Target, the C-terminal domain of glutathione S-transferase sirG from Leptosphaeria maculans: DLWERTQVNNWLTLHTAALGATGKYWLYFSAIHPEKIPAVIEKLANNIKVQYDILERRLSEKGQKYIALPDRPTIADVANLPFVTEELALKAGLRLGDWPNLQAWSEKMLARPSVQKALSQKFRPS

Starting design, an 89-residue minibinder: DDDDDDKKEFKEFMERSLFFMIYFIIDEIDDDDDDDDDDDGDELFEKLMDAFNTGGDAEKILQKIAKKYPQLKLAVPEIISLIKMINNI

Predicted starting complex, target first:
Amino acid sequence: DLWERTQVNNWLTLHTAALGATGKYWLYFSAIHPEKIPAVIEKLANNIKVQYDILERRLSEKGQKYIALPDRPTIADVANLPFVTEELALKAGLRLGDWPNLQAWSEKMLARPSVQKALSQKFRPS
Amino acid sequence: DDDDDDKKEFKEFMERSLFFMIYFIIDEIDDDDDDDDDDDGDELFEKLMDAFNTGGDAEKILQKIAKKYPQLKLAVPEIISLIKMINNI
């Protein structure tokens, strides 16, 4: 369906430019960069908060159960999911409960069998 | 030592993030056209996981996926970016 493909491409592209980019840089400066730079880490955490506001507004729309499409998840949902978990939010100084529709979405996504299978895997760099 | 633990924890988090995307991609492939192709989603996933576990070229496998499933073309560069970031840890 052309409409569905357009929605998925739009929301995946938005993620690439927004939460995905901000989240990766937040992780880099929080855990990987050899020097902690508190002002940068705080700014990136605030940008994550802004992206949570955007996703909350999307998921608050009538009948909008998922990010790109109303009734089923797509790759756009999954791309956002790693950056919208209680574990990451807490490390960024945020509480996912402050965004109730986003929190519910995240819990629903994490309960999916494919996501649970991924959670049971460990990357083994031997 | 505490810095090394933080790096390991975030590396594992990023690896889980990578696996979320990979498992969903494979699930989407299985739902759409399981019988049309030589490789099914489970087989592609196993090849990808073997590459990660043995130090093989996971990026090469992801590029094959992007060519075969054009709807995933935008997601694959994000996955490759994550792999490069993880490997830089």

The site was mostly helical, with a hydrophobic stretch formed by target I75, V78, A79 and P82. Binder helix 1 lay across it, also reaching target L27 and A31 and the target's C-terminal segment from S114 to F123. Binder helix 4 met target N9, L12, K24 and I75, while helix 2 touched target F123. Below, residues belong to the binder unless identified as the target's.

All structures and outcomes here came from computational prediction, with no experimental measurement behind them. Each candidate was compared with the parent sequence, the best design up to that point.

## Candidate 1

F13Y with R16G was predicted to be damaging. In the parent sequence, F13 rested on target P82 and L88, while R16 formed a salt bridge with target E87 and touched target L119. The candidate could not be placed reliably, so its contacts were unknown, and neither substitution could be singled out.

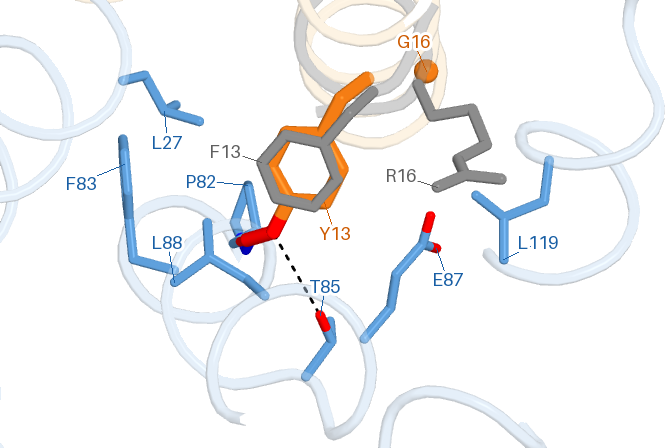
F13Y and R16G near target P82, E87, L88 and L119, with old side chains gray, new ones orange and target residues blue. These views use one predicted model apiece and draw its polar contacts as dashes; a bond that most other predictions lack is treated as absent in the text.

## Candidate 2

F24L weakened the modelled interaction. The helix 1 phenylalanine had covered target P73, T74, I75 and V78. Leucine may be too small to span that patch, though no dependable binding geometry emerged to confirm this.

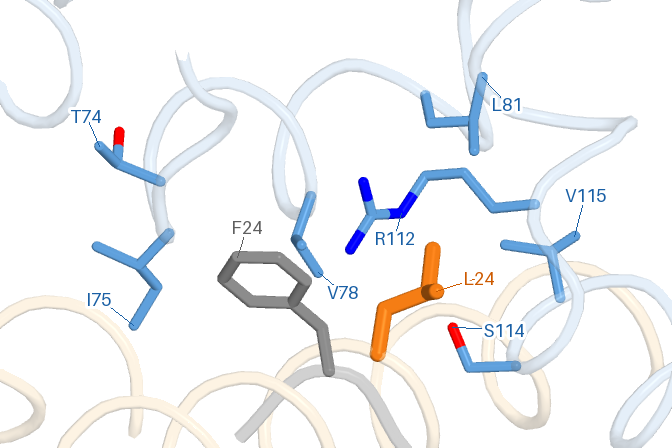
F24L beside target T74, I75 and V78.

## Candidate 3

Combining F19H and F24V gave a predicted loss. F19 had lain against target A118, Q121, K122 and F123, and F24 against the patch around target V78. Giving up two large hydrophobic rings plausibly cost buried surface, but the new arrangement was too uncertain to interpret.

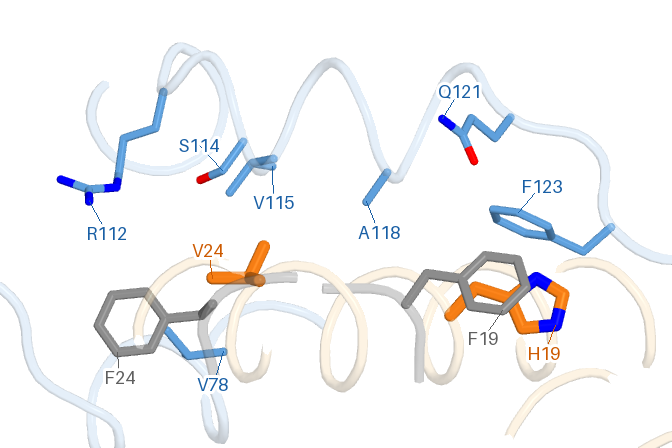
F19H and F24V with target V78, A118, Q121 and F123.

## Candidate 4

F52M was predicted to be tolerated, and the parent sequence stayed. On helix 2, F52 had touched target F123, whereas methionine found no consistent partner. That contact apparently contributed little.

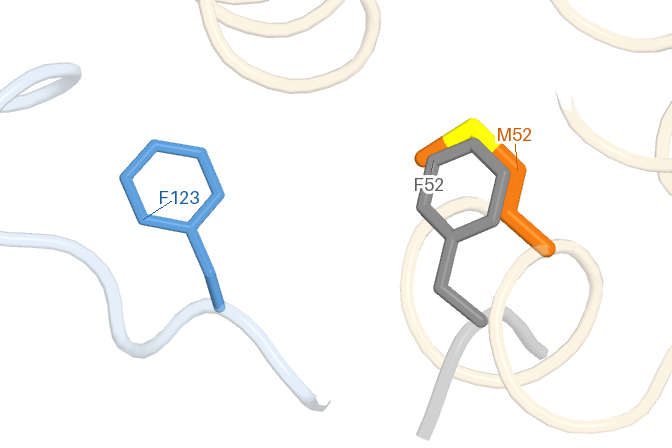
F52M near target F123.

## Candidate 5

N53Y strengthened the modelled interaction and was carried forward. Asparagine had only grazed target R124, but tyrosine packed against it, as aromatic rings often do with arginine. The binder also shifted, bringing E12 onto target F123, M14 onto target K24 and L74 onto target V8, so the benefit may have been spread across the interface.

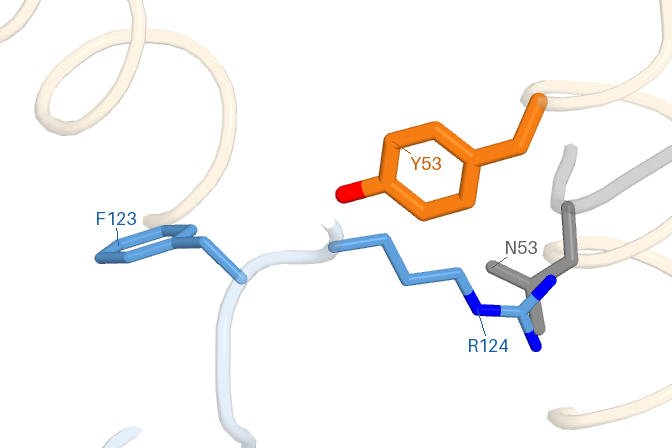
N53Y by target F123 and R124, with the old binder superimposed on the new pose.

## Candidate 6

D6G and F20I together brought a predicted gain, and both were kept. D6 had rested on target A31, which glycine only brushed. I20 retained target V115 and A118 and exchanged target L81, P82 and L119 for V78, while F24 lost target I75. These contacts did not explain the improvement or show which substitution produced it.

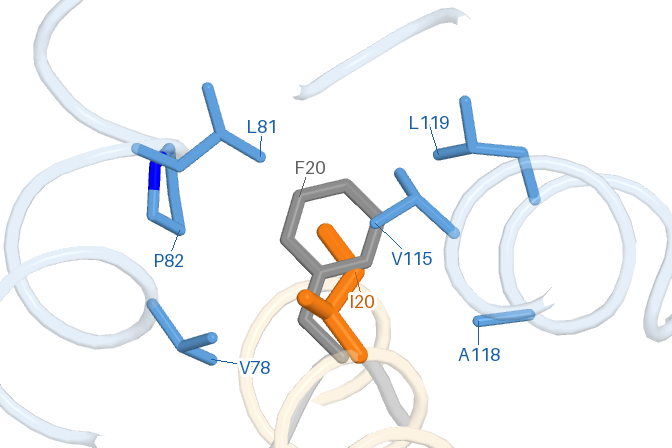
F20I among target V78, P82, V115 and A118.

## Candidate 7

M85Y was predicted to be advantageous and entered the parent sequence. At this helix 4 position, both side chains lay against target K24. Elsewhere, R16 gained hydrogen bonds to the backbone of target A118, L119 and Q121, suggesting an indirect effect on how the binder sat.

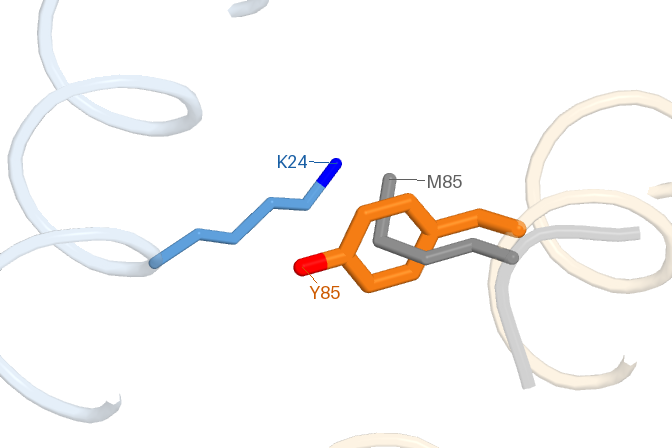
M85Y next to target K24.

## Candidate 8

With F13L and Y85F, the modelled interaction got weaker. F13 had by now contacted target L27, P82, F83 and L88, of which leucine reached only L27. F85 stayed on target K24, but R16 lost its hydrogen bonds to the target backbone. Either loss could have outweighed a new contact between M14 and target F83.

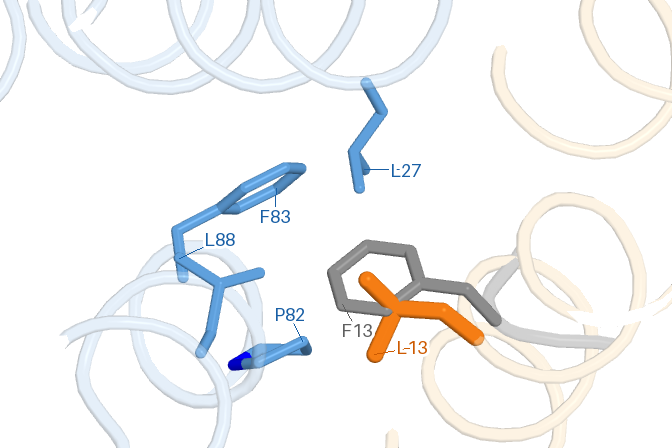
F13L with target L27, P82, F83 and L88.

## Candidate 9

F19M left the predicted interaction about level and was not adopted. Methionine held target Q121 and F123 but released target A118, and Y23 lost its hydrogen bond to target Q121. A flexible hydrophobic chain seemed an adequate replacement for this ring.

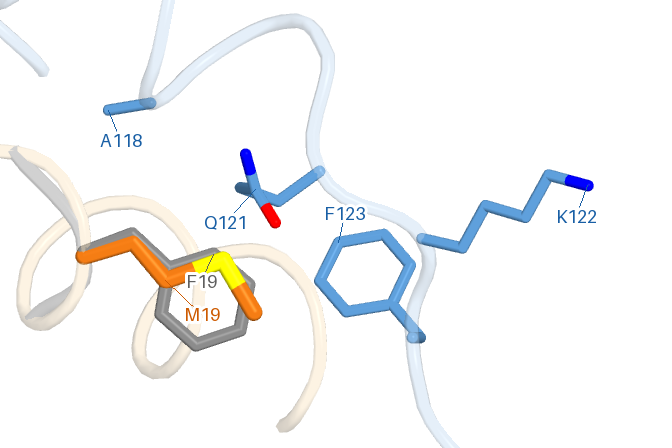
F19M alongside target A118, Q121 and F123.

## Candidate 10

K7Y plus F24L produced a large predicted loss. Position 7 only skimmed target A31 and I32 with either residue. L24 kept target V78 but traded target P73 and T74 for R112 and V115. M21 also lost target I75, and L74 lost target N9. Leucine had already been unfavorable alone, consistent with a need for the ring, although K7Y may have added to the damage.

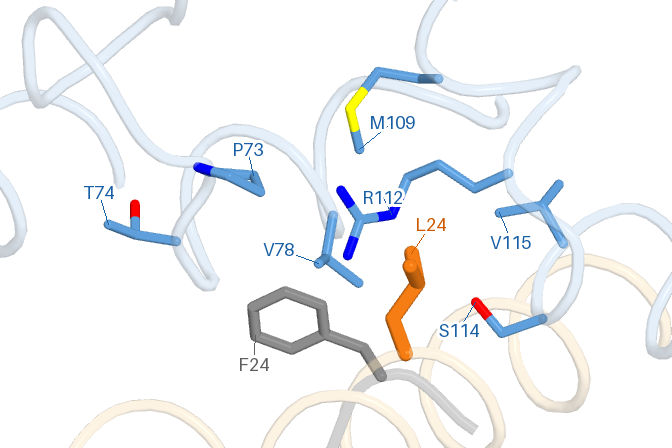
F24L amid target P73, T74, V78, R112 and V115.

## Candidate 11

E15R with L74M was expected to hurt binding. Position 15 remained on target F123 despite its charge reversal, and M74 kept target V8 and N9 while adding target R5. No contact disappeared, leaving the cause unclear.

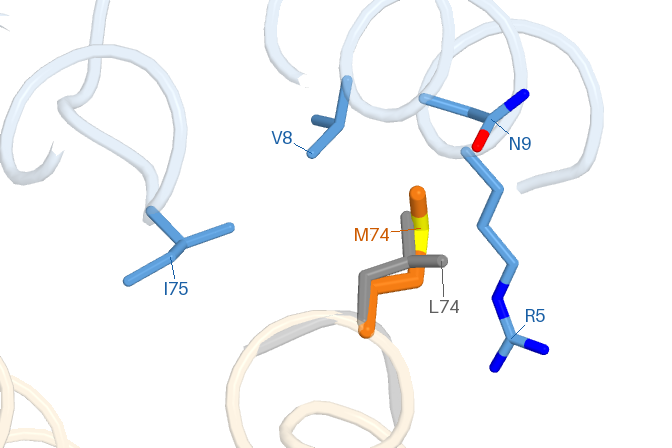
L74M near target R5, V8 and N9.

## Candidate 12

E12Q was neutral in the prediction and was not retained. Glutamate and glutamine both leaned on target F123, suggesting that this contact did not depend on a negative charge.

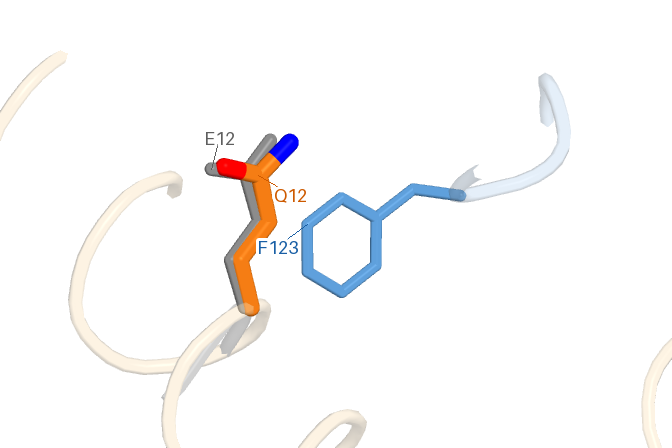
E12Q beside target F123.

## Candidate 13

E78D made the modelled interaction much weaker. From helix 4, glutamate had reached target L12 and I75, while aspartate reached only L12. Since both are acidic, the shorter chain or its poorer fit to a helix was the likely problem. New contacts from I20 to target V78 and from L74 to target R5 did not compensate.

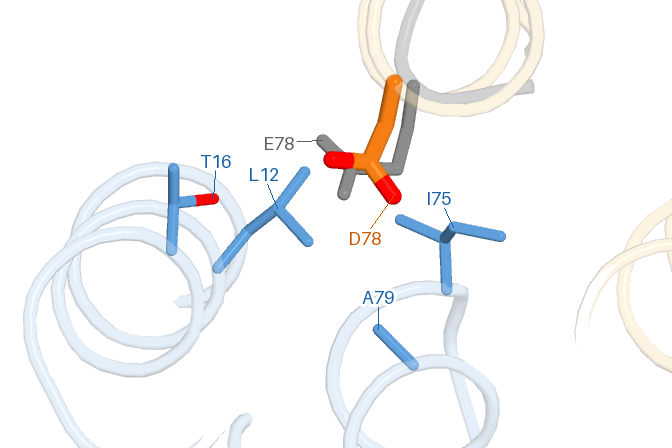
E78D with target L12 and I75.

## Candidate 14

Pairing E46Q with Y85W was predicted to be damaging. The salt bridge from E46 to target R124 became a hydrogen bond. Tryptophan still met target K24, but R16 lost its bonds to the target backbone, as in the candidate carrying Y85F. Either change might explain the result, which came despite K11 bonding to the backbone of target R124 and F24 regaining target I75.

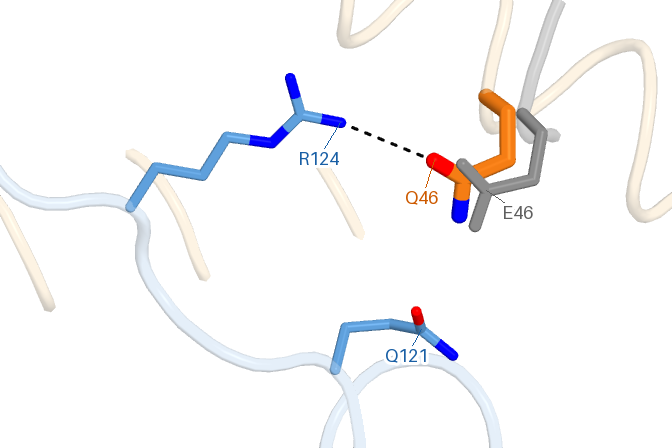
E46Q near target Q121 and R124.

## Candidate 15

D3I with F10M was expected to help binding, and both joined the parent sequence. D3 had lacked a stable partner, whereas isoleucine lightly touched target I32 and P34. M10 met target K24, L27 and I32, just as phenylalanine had. A less polar helix end or a more adaptable side chain may have suited this largely hydrophobic patch, but the two were not tested separately.

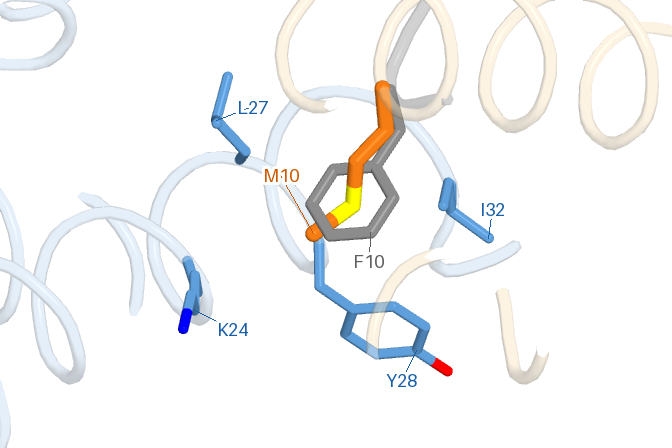
F10M among target K24, L27, Y28 and I32.

## Candidate 16

M14L made no appreciable difference to predicted binding, so methionine stayed. Both side chains packed against target K24, whose aliphatic stem could presumably accommodate either.

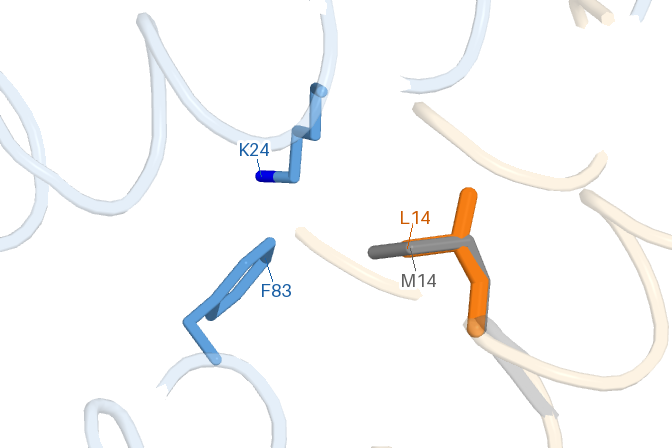
M14L by target K24 and F83.

## Candidate 17

S17E and F19A led to a predicted loss. E17 stayed on target P82, while A19 kept target A118 and F123 but lost target Q121. Some contacts formed elsewhere, yet E12 left target F123 and the salt bridge from E46 to target R124 broke. Both the charge beside a nonpolar surface and the reduced bulk at position 19 were plausible causes.

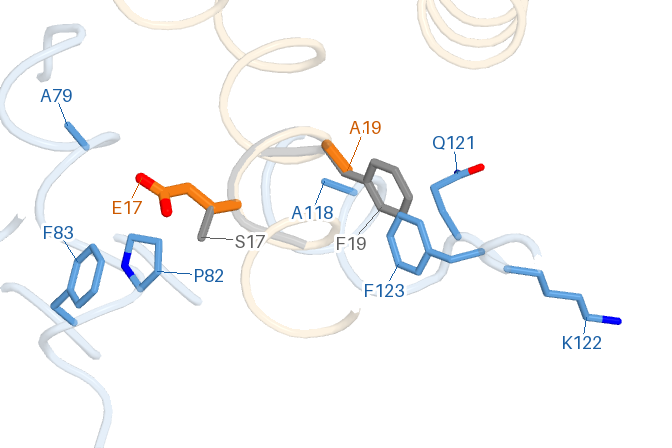
S17E and F19A with target P82, A118, Q121 and F123.

## Candidate 18

G6D with K7I was predicted to be severely damaging. The restored aspartate settled on target A31, isoleucine replaced lysine against target I32, and M10 lost target K24. Removing a positive charge while adding a negative one to an already acidic helix end may have been costly. The modest contact changes did not account for so large an effect.

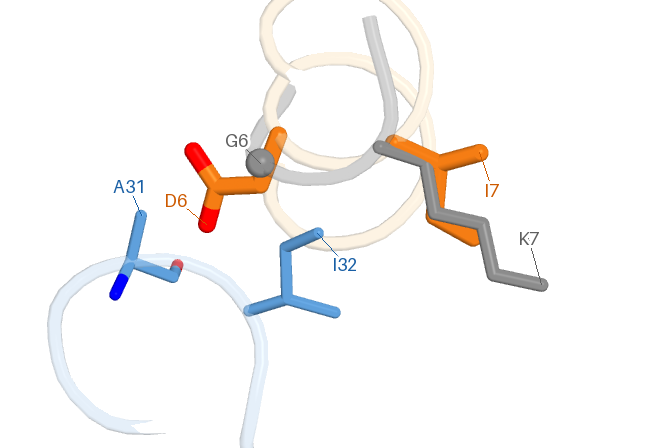
G6D and K7I beside target A31 and I32.

## Final design

Candidate 15 was the best overall, with a confidently modelled interface and a far stronger predicted interaction than the starting design. It carried D3I, D6G, F10M, F20I, N53Y and M85Y.

Final sequence: DDIDDGKKEMKEFMERSLFIMIYFIIDEIDDDDDDDDDDDGDELFEKLMDAFYTGGDAEKILQKIAKKYPQLKLAVPEIISLIKYINNI

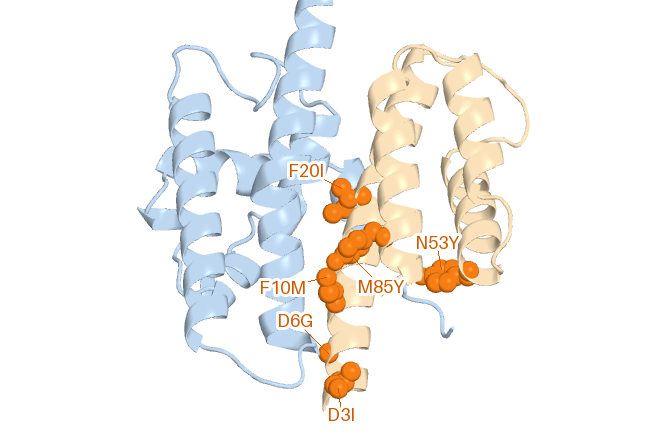
The whole final complex, with the target pale blue, the binder pale orange and side chains that differ from the start as orange spheres.

## What the target wants

The predictions favored a hydrophobic face on helix 1, with phenylalanine at position 24 over target P73 to V78 and probably at position 13 against target L27, P82, F83 and L88. M10, I20 and M21 filled out that face. Bigger was not always better, since M10 and I20 both replaced phenylalanines, each alongside another substitution. Position 19 accepted methionine, 14 leucine and 12 glutamine.

Around that face, the predictions favored tyrosine at 53 against target R124, tyrosine at 85 against target K24, and glutamate's reach at 78 toward target L12 and I75. Acidic residues complemented the site's basic ones: E9 paired with target K91, D42 with target K117, and E46 and D50 with target R124.

The clearest things to avoid were shrinking F24 and shortening E78. Evidence from paired substitutions also argued, less firmly, against replacing F13 or Y85, neutralizing E46, placing a charge at 17, or combining aspartate at 6 with isoleucine at 7.